User: The target is an LptE family protein from Cytophagales, and the sequence may cover one domain of it. Here are the target and an 88-residue minibinder to start from.
Target: MTINNFTLQTAGGPANLPLDLTERLKEYYQRYTNLKVIPSGGDLVLEGAIAGYDLVAVAPTATDQAGLNRLQITVQVRFTNNKDDTKSFEQPFSFYQDFPQNQTLSQNESRLVPKILDQIILDVFNKTAADW
Starting binder: GPVERAVAEAAALLAEFFGRPEVQAMFEEAKRTGSPEDKEAVHVHTMRFLLTSLDAILERQPASRSQRVRTLKLAQGIAKRGFERNLQ

Predicted starting complex, target first:
Amino acid sequence: MTINNFTLQTAGGPANLPLDLTERLKEYYQRYTNLKVIPSGGDLVLEGAIAGYDLVAVAPTATDQAGLNRLQITVQVRFTNNKDDTKSFEQPFSFYQDFPQNQTLSQNESRLVPKILDQIILDVFNKTAADW
Amino acid sequence: GPVERAVAEAAALLAEFFGRPEVQAMFEEAKRTGSPEDKEAVHVHTMRFLLTSLDAILERQPASRSQRVRTLKLAQGIAKRGFERNLQ
Repeated sequence: MTINNFTLQTAGGPANLPLDLTERLKEYYQRYTNLKVIPSGGDLVLEGAIAGYDLVAVAPTATDQAGLNRLQITVQVRFTNNKDDTKSFEQPFSFYQDFPQNQTLSQNESRLVPKILDQIILDVFNKTAADW
Repeated sequence: GPVERAVAEAAALLAEFFGRPEVQAMFEEAKRTGSPEDKEAVHVHTMRFLLTSLDAILERQPASRSQRVRTLKLAQGIAKRGFERNLQ
């Protein structure tokens, strides 16, 4: 399996985000599979880009609740199975985390970005390695 | 052994997960609509729960790579049977 370096195709987010995602993906496949992660020439190829890094306000509920900010990360993923192209795909994966509107993104980013990436990695792994 | 303990813990968490009202509601909606999208949504939700649970279990109970691979394989089998049972 070859996992090519992810690229940055959005203006927002930490500069190390594509590298962090790439290394976390490699670690996750090594954690739960017998697949060998090789620099090039794998029968399976995973690659993509950080396509979105969006901060939006989430309206409060009808109660007296304070509103939330939502950090959403979108990753465009390309998966190529060179042995069976019917398993190849190209699709976005996204996830978000909310935080109180009385806090800034900079106060929460280092805590939330890993949580968002971990969920995206799980979703990519399930799509590429699902047995059921 | 460590694999059997991890799988037993995952099985207990999956049984609780399938018993949750919000999860049951997802299964009931998928059965009511017959929609491939609704079935896929509950499948993804189940797999997210399984992998999140295993990450937590195996962080607390260190395991070799071969033990982690086997634990996931066995726990996925349990999750698959539970998922299929809830769609009947």
What does the site look like?

Advisor: LptE proteins help deliver lipopolysaccharide to the outer membrane of Gram-negative bacteria. The site here combines helix residues Y28, Q30, R31 and Y32, the adjoining loop T33 to L35, a second helix with Q119, L122, D123, F125 and N126, and the chain's end at A130, D131 and W132. It offers exposed aromatic rings, both charges and open backbone groups. The binder meets it with its helices 3 and 4. Structures and the direction of every binding change are computed predictions, and no measurement has confirmed them.

User: Take H43R, on binder helix 3. Would ordering it give me a better binder than I have now?

Advisor: Yes, a better binder is predicted, and H43R becomes the running best. H43 packs against the target's W132, and R43 does the same. The contact list barely separates them; perhaps the longer arginine covers more of the aromatic ring.

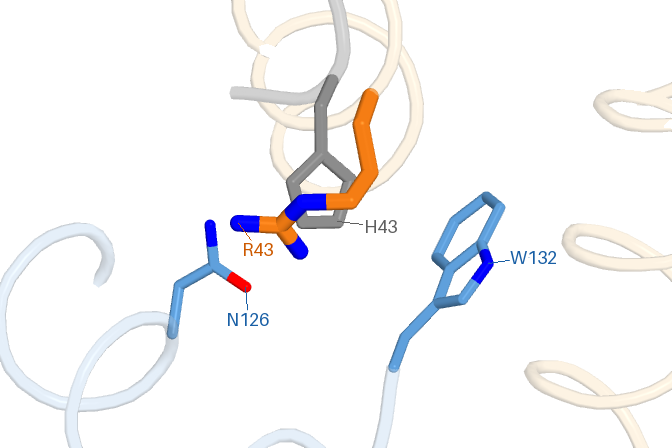
H43R near target residues N126 and W132, with the old side chain gray, the new one orange and the target blue. Each close-up shows one of several predicted models, with close polar atoms joined by dashes; only those that persist from model to model count as bonds in the text.

User: Next is L54K, further along helix 3. For my report I need a short answer, if you would be so kind: what is the expected effect on binding?

Advisor: It is expected to diminish binding, by a wide margin, so the running best stays. L54 rests on the target's Y32. K54 still touches Y32 and adds an H-bond to Y28, but neighbouring D55 loses its salt bridge with R31 and its backbone H-bond to Y32, and L58 loses Y32 too. The new polar contact probably doesn't repay those losses.

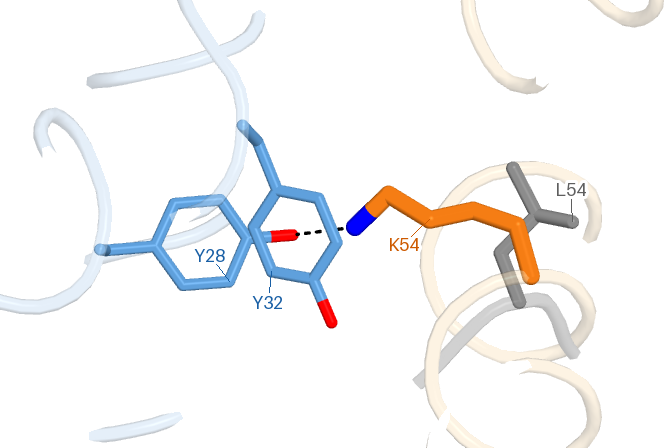
L54K beside target residues Y28 and Y32.

User: If we make L54M together with R68I, which is on helix 4, do we lose affinity?

Advisor: Yes, affinity is predicted to fall sharply, and the running best is unchanged. R68's side chain H-bonds to the backbone of the target's R31. I68 packs on R31 and Y32 but has no polar group to replace that bond. M54 makes only marginal contact with Y32, and D55 loses Y28. This pair alone can't say which mutation does the damage.

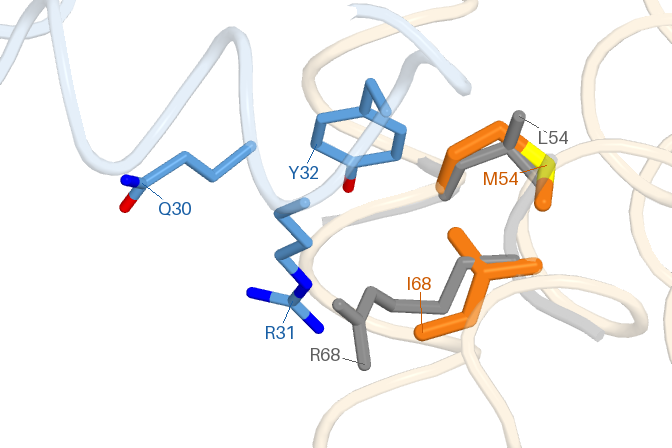
L54M and R68I beside target residues Q30, R31 and Y32.

User: Then keep L54 and try R68M. Classify the variant as affinity-enhancing, affinity-reducing, or neutral toward the target.

Advisor: Affinity-reducing, by a large predicted margin; the running best stands. M68 still packs on R31, but the H-bond to that residue's backbone is gone, and so are D55's contacts with Y28. Methionine is long enough to reach but can't make arginine's polar bond, which likely matters here.

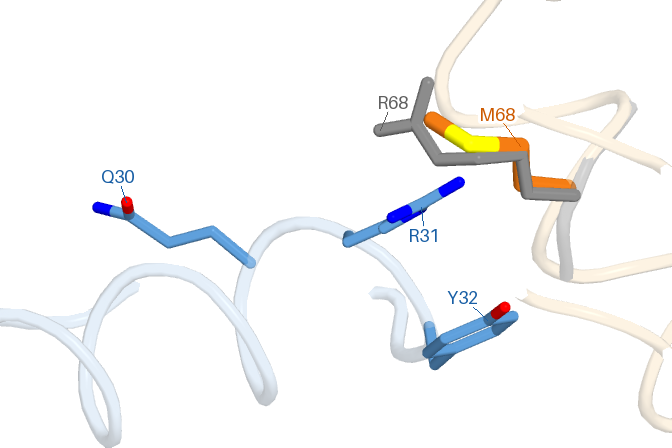
R68M beside target residues Q30, R31 and Y32.

User: Tell me whether L72M, on helix 4, leaves the binder binding the target better or worse than the running best.

Advisor: Worse, according to the prediction, so L72 stays. L72 touches both Y32 and F125 of the target, while M72 keeps only Y32. Q76 picks up contact with W132, but that seems not to make up for losing F125.

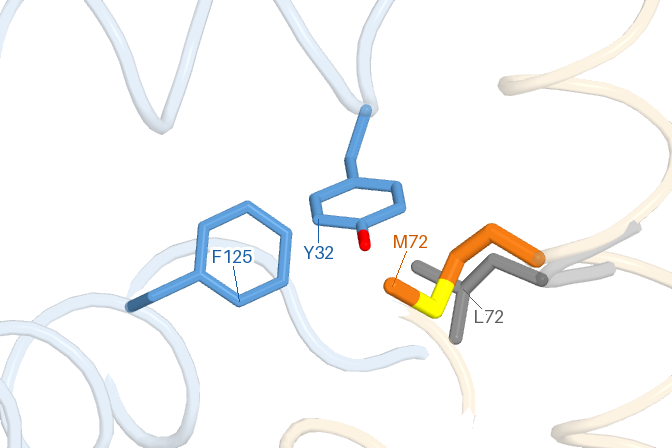
L72M beside target residues Y32 and F125.

User: Would R68I, this time by itself, be a step backward for this binder?

Advisor: Yes, binding is predicted to worsen greatly, and R68 is kept. I68 gains contact with Y32, and R43 gains an H-bond to the backbone of W132, yet the bond to R31's backbone disappears, as do L54's contact with Y32 and D55's with Y28. So R68I is harmful enough alone to account for the earlier pair's result, and L54M's own effect stays unknown.

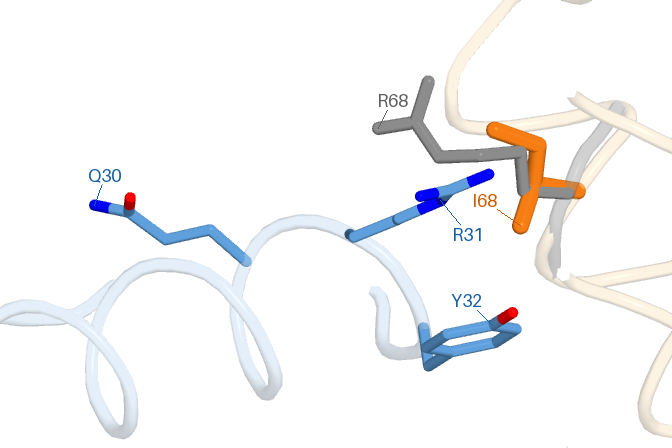
R68I alone, beside target residues Q30, R31 and Y32.

User: Would ordering M47I plus L58Y, both on helix 3, give me a better binder than I have now?

Advisor: No, a worse binder is predicted, and the running best stays. The contacts at the two positions hardly explain it: I47 still packs on N126 and W132, and Y58 still packs on Y32. What does vanish is D55's H-bond to Y28, which may contribute. The two mutations can't be separated.

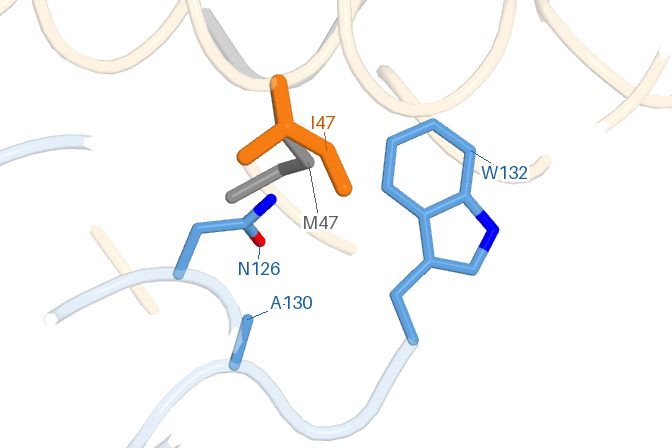
M47I, from the variant that also carries L58Y, near target residues N126, A130 and W132.

User: For the report again, in brief: what is the expected effect of T46F with L51V on binding?

Advisor: Expected to diminish it, and heavily; neither mutation is carried forward. T46 sits against W132, and L51 against L122 and F125. The model gives no reliable placement for this variant, so its contacts can't be read. Shortening L51 may leave the greasy patch less well filled, but T46F could equally be at fault.

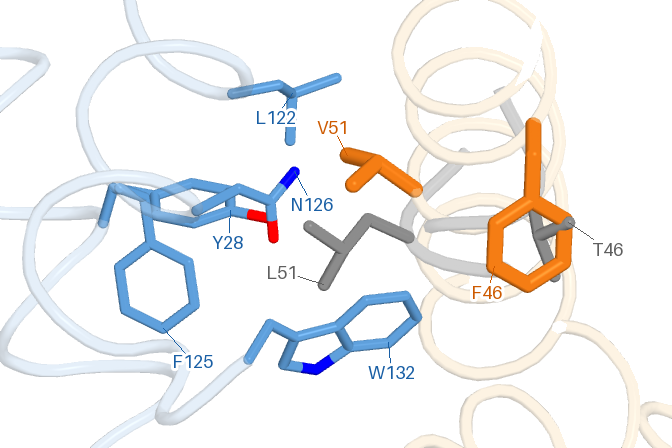
T46F and L51V near target residues Y28, L122, F125, N126 and W132.

User: If we make V69A and L72Q on helix 4, do we lose affinity?

Advisor: Yes, a large loss is predicted, and the running best holds. V69 packs on Y32, T33 and N34, and L72 on Y32 and F125. There is no dependable pose to show what replaces those contacts. The pair trims one nonpolar side chain and makes another polar, which probably suits these aromatic neighbours poorly.

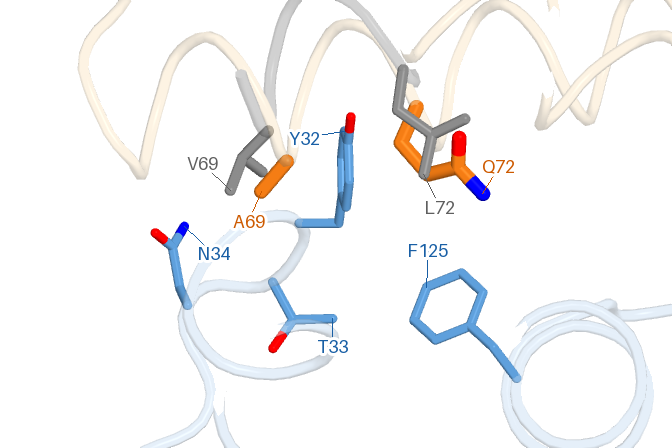
V69A and L72Q near target residues Y32, T33, N34 and F125.

User: Classify V44N plus R48P, on helix 3, as affinity-enhancing, affinity-reducing, or neutral.

Advisor: Affinity-reducing, again by a wide predicted margin, so both residues stay as they were. V44 only grazes N126, whereas R48 packs on L122 and forms a salt bridge with D123. Proline carries no charge to answer D123, a likely part of the loss. The variant's pose is too uncertain to say more, or to clear V44N.

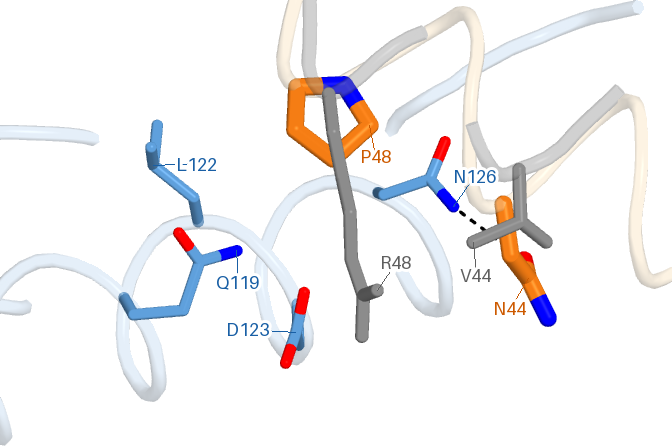
V44N and R48P near target residues Q119, L122, D123 and N126.

User: Tell me whether Q76S with F83Y, both on helix 4, leaves the binder better or worse than the running best.

Advisor: Better, by prediction, and both mutations join the running best. Q76's side chain H-bonds to the backbone of D131; S76 instead has a backbone H-bond to W132. Y83 packs on W132 as F83 does, so that aromatic contact survives. R43 also gains an H-bond to W132's backbone, while A79 loses its packing there. The extra polar contacts with W132 may help, but the credit is shared.

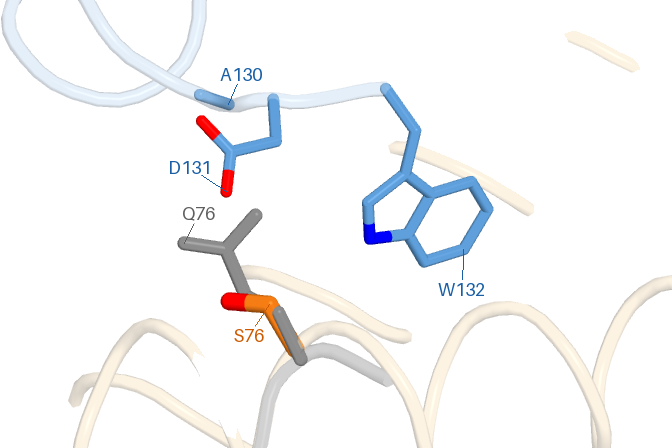
Q76S, from the variant that also carries F83Y, near target residues A130, D131 and W132.

User: Would L72N plus K80H be a step backward for this binder?

Advisor: Yes, binding is predicted to worsen by a lot, and the running best is untouched. L72 touches Y32 and F125, and K80 lies against W132. No trustworthy pose emerges for the variant. Polar asparagine is probably a poor substitute for leucine between two aromatic rings, though K80H may share the blame.

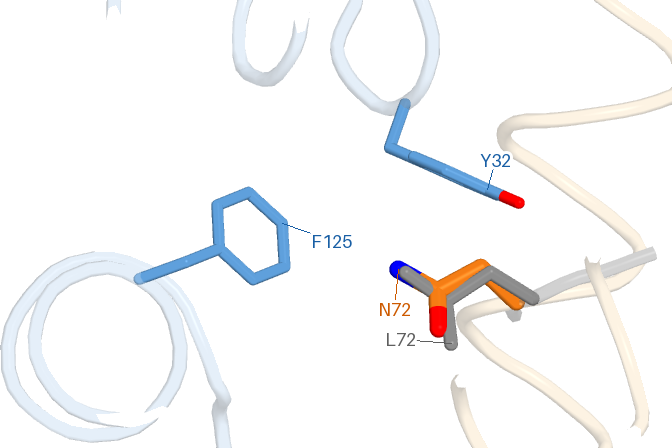
L72N, from the variant that also carries K80H, near target residues Y32 and F125.

User: Would ordering R43A and L51K on helix 3 give me a better binder?

Advisor: No, a much worse one is predicted, and R43 and L51 remain. R43 packs on W132 and H-bonds to its backbone; alanine is too short and nonpolar to do likewise. L51 packs on L122 and F125, where lysine would bring a charge to nonpolar neighbours. Either change could plausibly hurt, and the unsettled pose doesn't divide the loss.

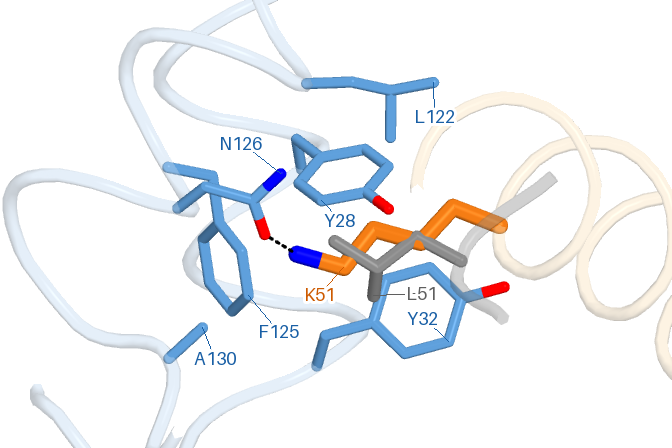
L51K, from the variant that also carries R43A, near target residues Y28, Y32, L122, F125, N126 and A130.

User: A short answer once more: what is the expected effect of V44L with A79V?

Advisor: Expected to enhance binding, so both mutations enter the running best. V44 and A79 each make only slight contact, with N126 and W132 respectively. L44 packs on N126 and has a backbone H-bond to it, and V79 packs on W132. R43 trades its H-bond to W132 for contact with D131, and T46 and M47 each lose a contact. The larger nonpolar side chains probably fill space better, but the two aren't tested apart.

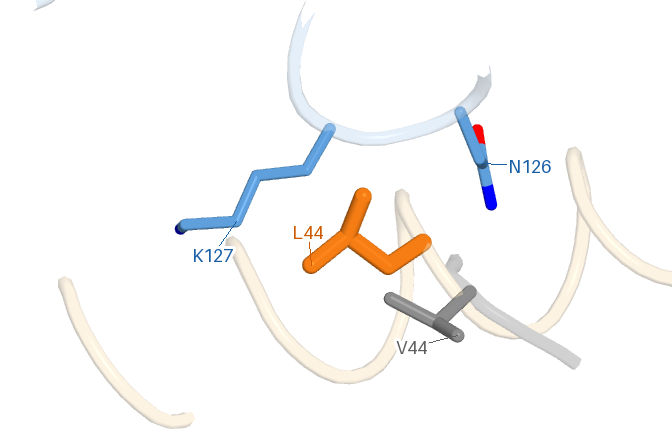
V44L, from the variant that also carries A79V, near target residues N126 and K127.

User: If we make D55F and K80L, do we lose affinity?

Advisor: Yes, a great deal is predicted to go, and the running best stays. D55 H-bonds to Y28 and Y32 and forms a salt bridge with R31. F55 packs on Y28, Y32 and L122 but has no charge for R31. L80 holds no steady contact, where K80 packs on W132. Losing the acid is a likely cause, though K80L may add to it.

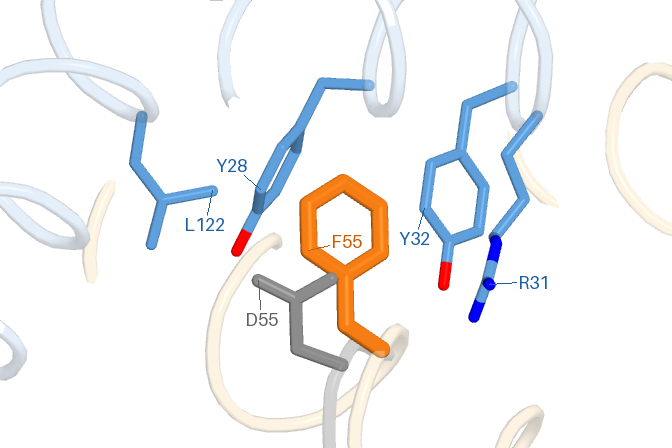
D55F, from the variant that also carries K80L, near target residues Y28, R31, Y32 and L122.

User: Classify L44G with V79L: affinity-enhancing, affinity-reducing, or neutral?

Advisor: Affinity-reducing, by a large predicted margin, and neither is kept. G44 scarcely meets N126, having no side chain to pack there, while L79 still packs on W132. R48 gains an H-bond to Q119, but D55 loses its bond to Y28. The contacts point towards L44G without proving it.

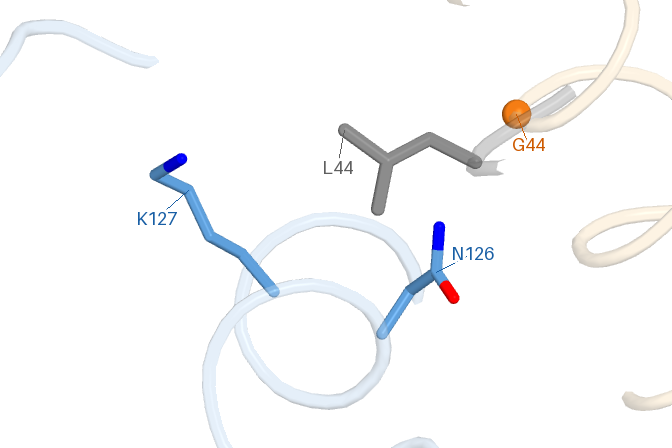
L44G, from the variant that also carries V79L, near target residues N126 and K127.

User: Which design is best overall, and what does this target want from a binder?

Advisor: The best is the one carrying H43R, V44L, Q76S, A79V and F83Y, predicted to bind far better than the start.
Final binder: GPVERAVAEAAALLAEFFGRPEVQAMFEEAKRTGSPEDKEAVRLHTMRFLLTSLDAILERQPASRSQRVRTLKLASGIVKRGYERNLQ

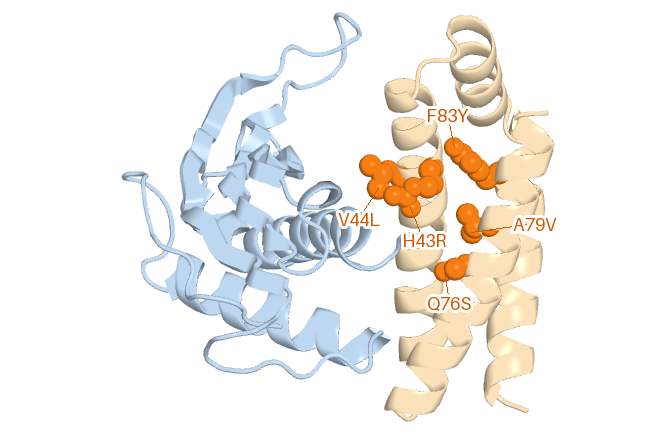
The whole final complex, target pale blue and binder pale orange, with the side chains that differ from the start as orange spheres.

Advisor: The predictions favor a polar and charged frame around a nonpolar middle. R68 is the clearest case: both uncharged replacements fail on their own, so an arginine that can bond to R31's backbone belongs there. D55 answers R31 and the tyrosines, and R48 answers D123; their replacements fail only in pairs, so those lessons are less certain.

Between these, L54, L72 and probably L51 and V69 should stay nonpolar and keep their size, facing Y32, F125 and L122. Lysine at 54 and even methionine at 72 are predicted to hurt by themselves. Around W132, R43 is favored over histidine, with an aromatic residue at 83, valine at 79 and lysine at 80 in support. Leucine at 44 suits N126, though its benefit is seen only alongside A79V. What to avoid is removing R68's polar reach, putting polar or charged groups in the nonpolar middle, and shaving contact residues down to alanine or glycine, though that last warning rests on paired mutations.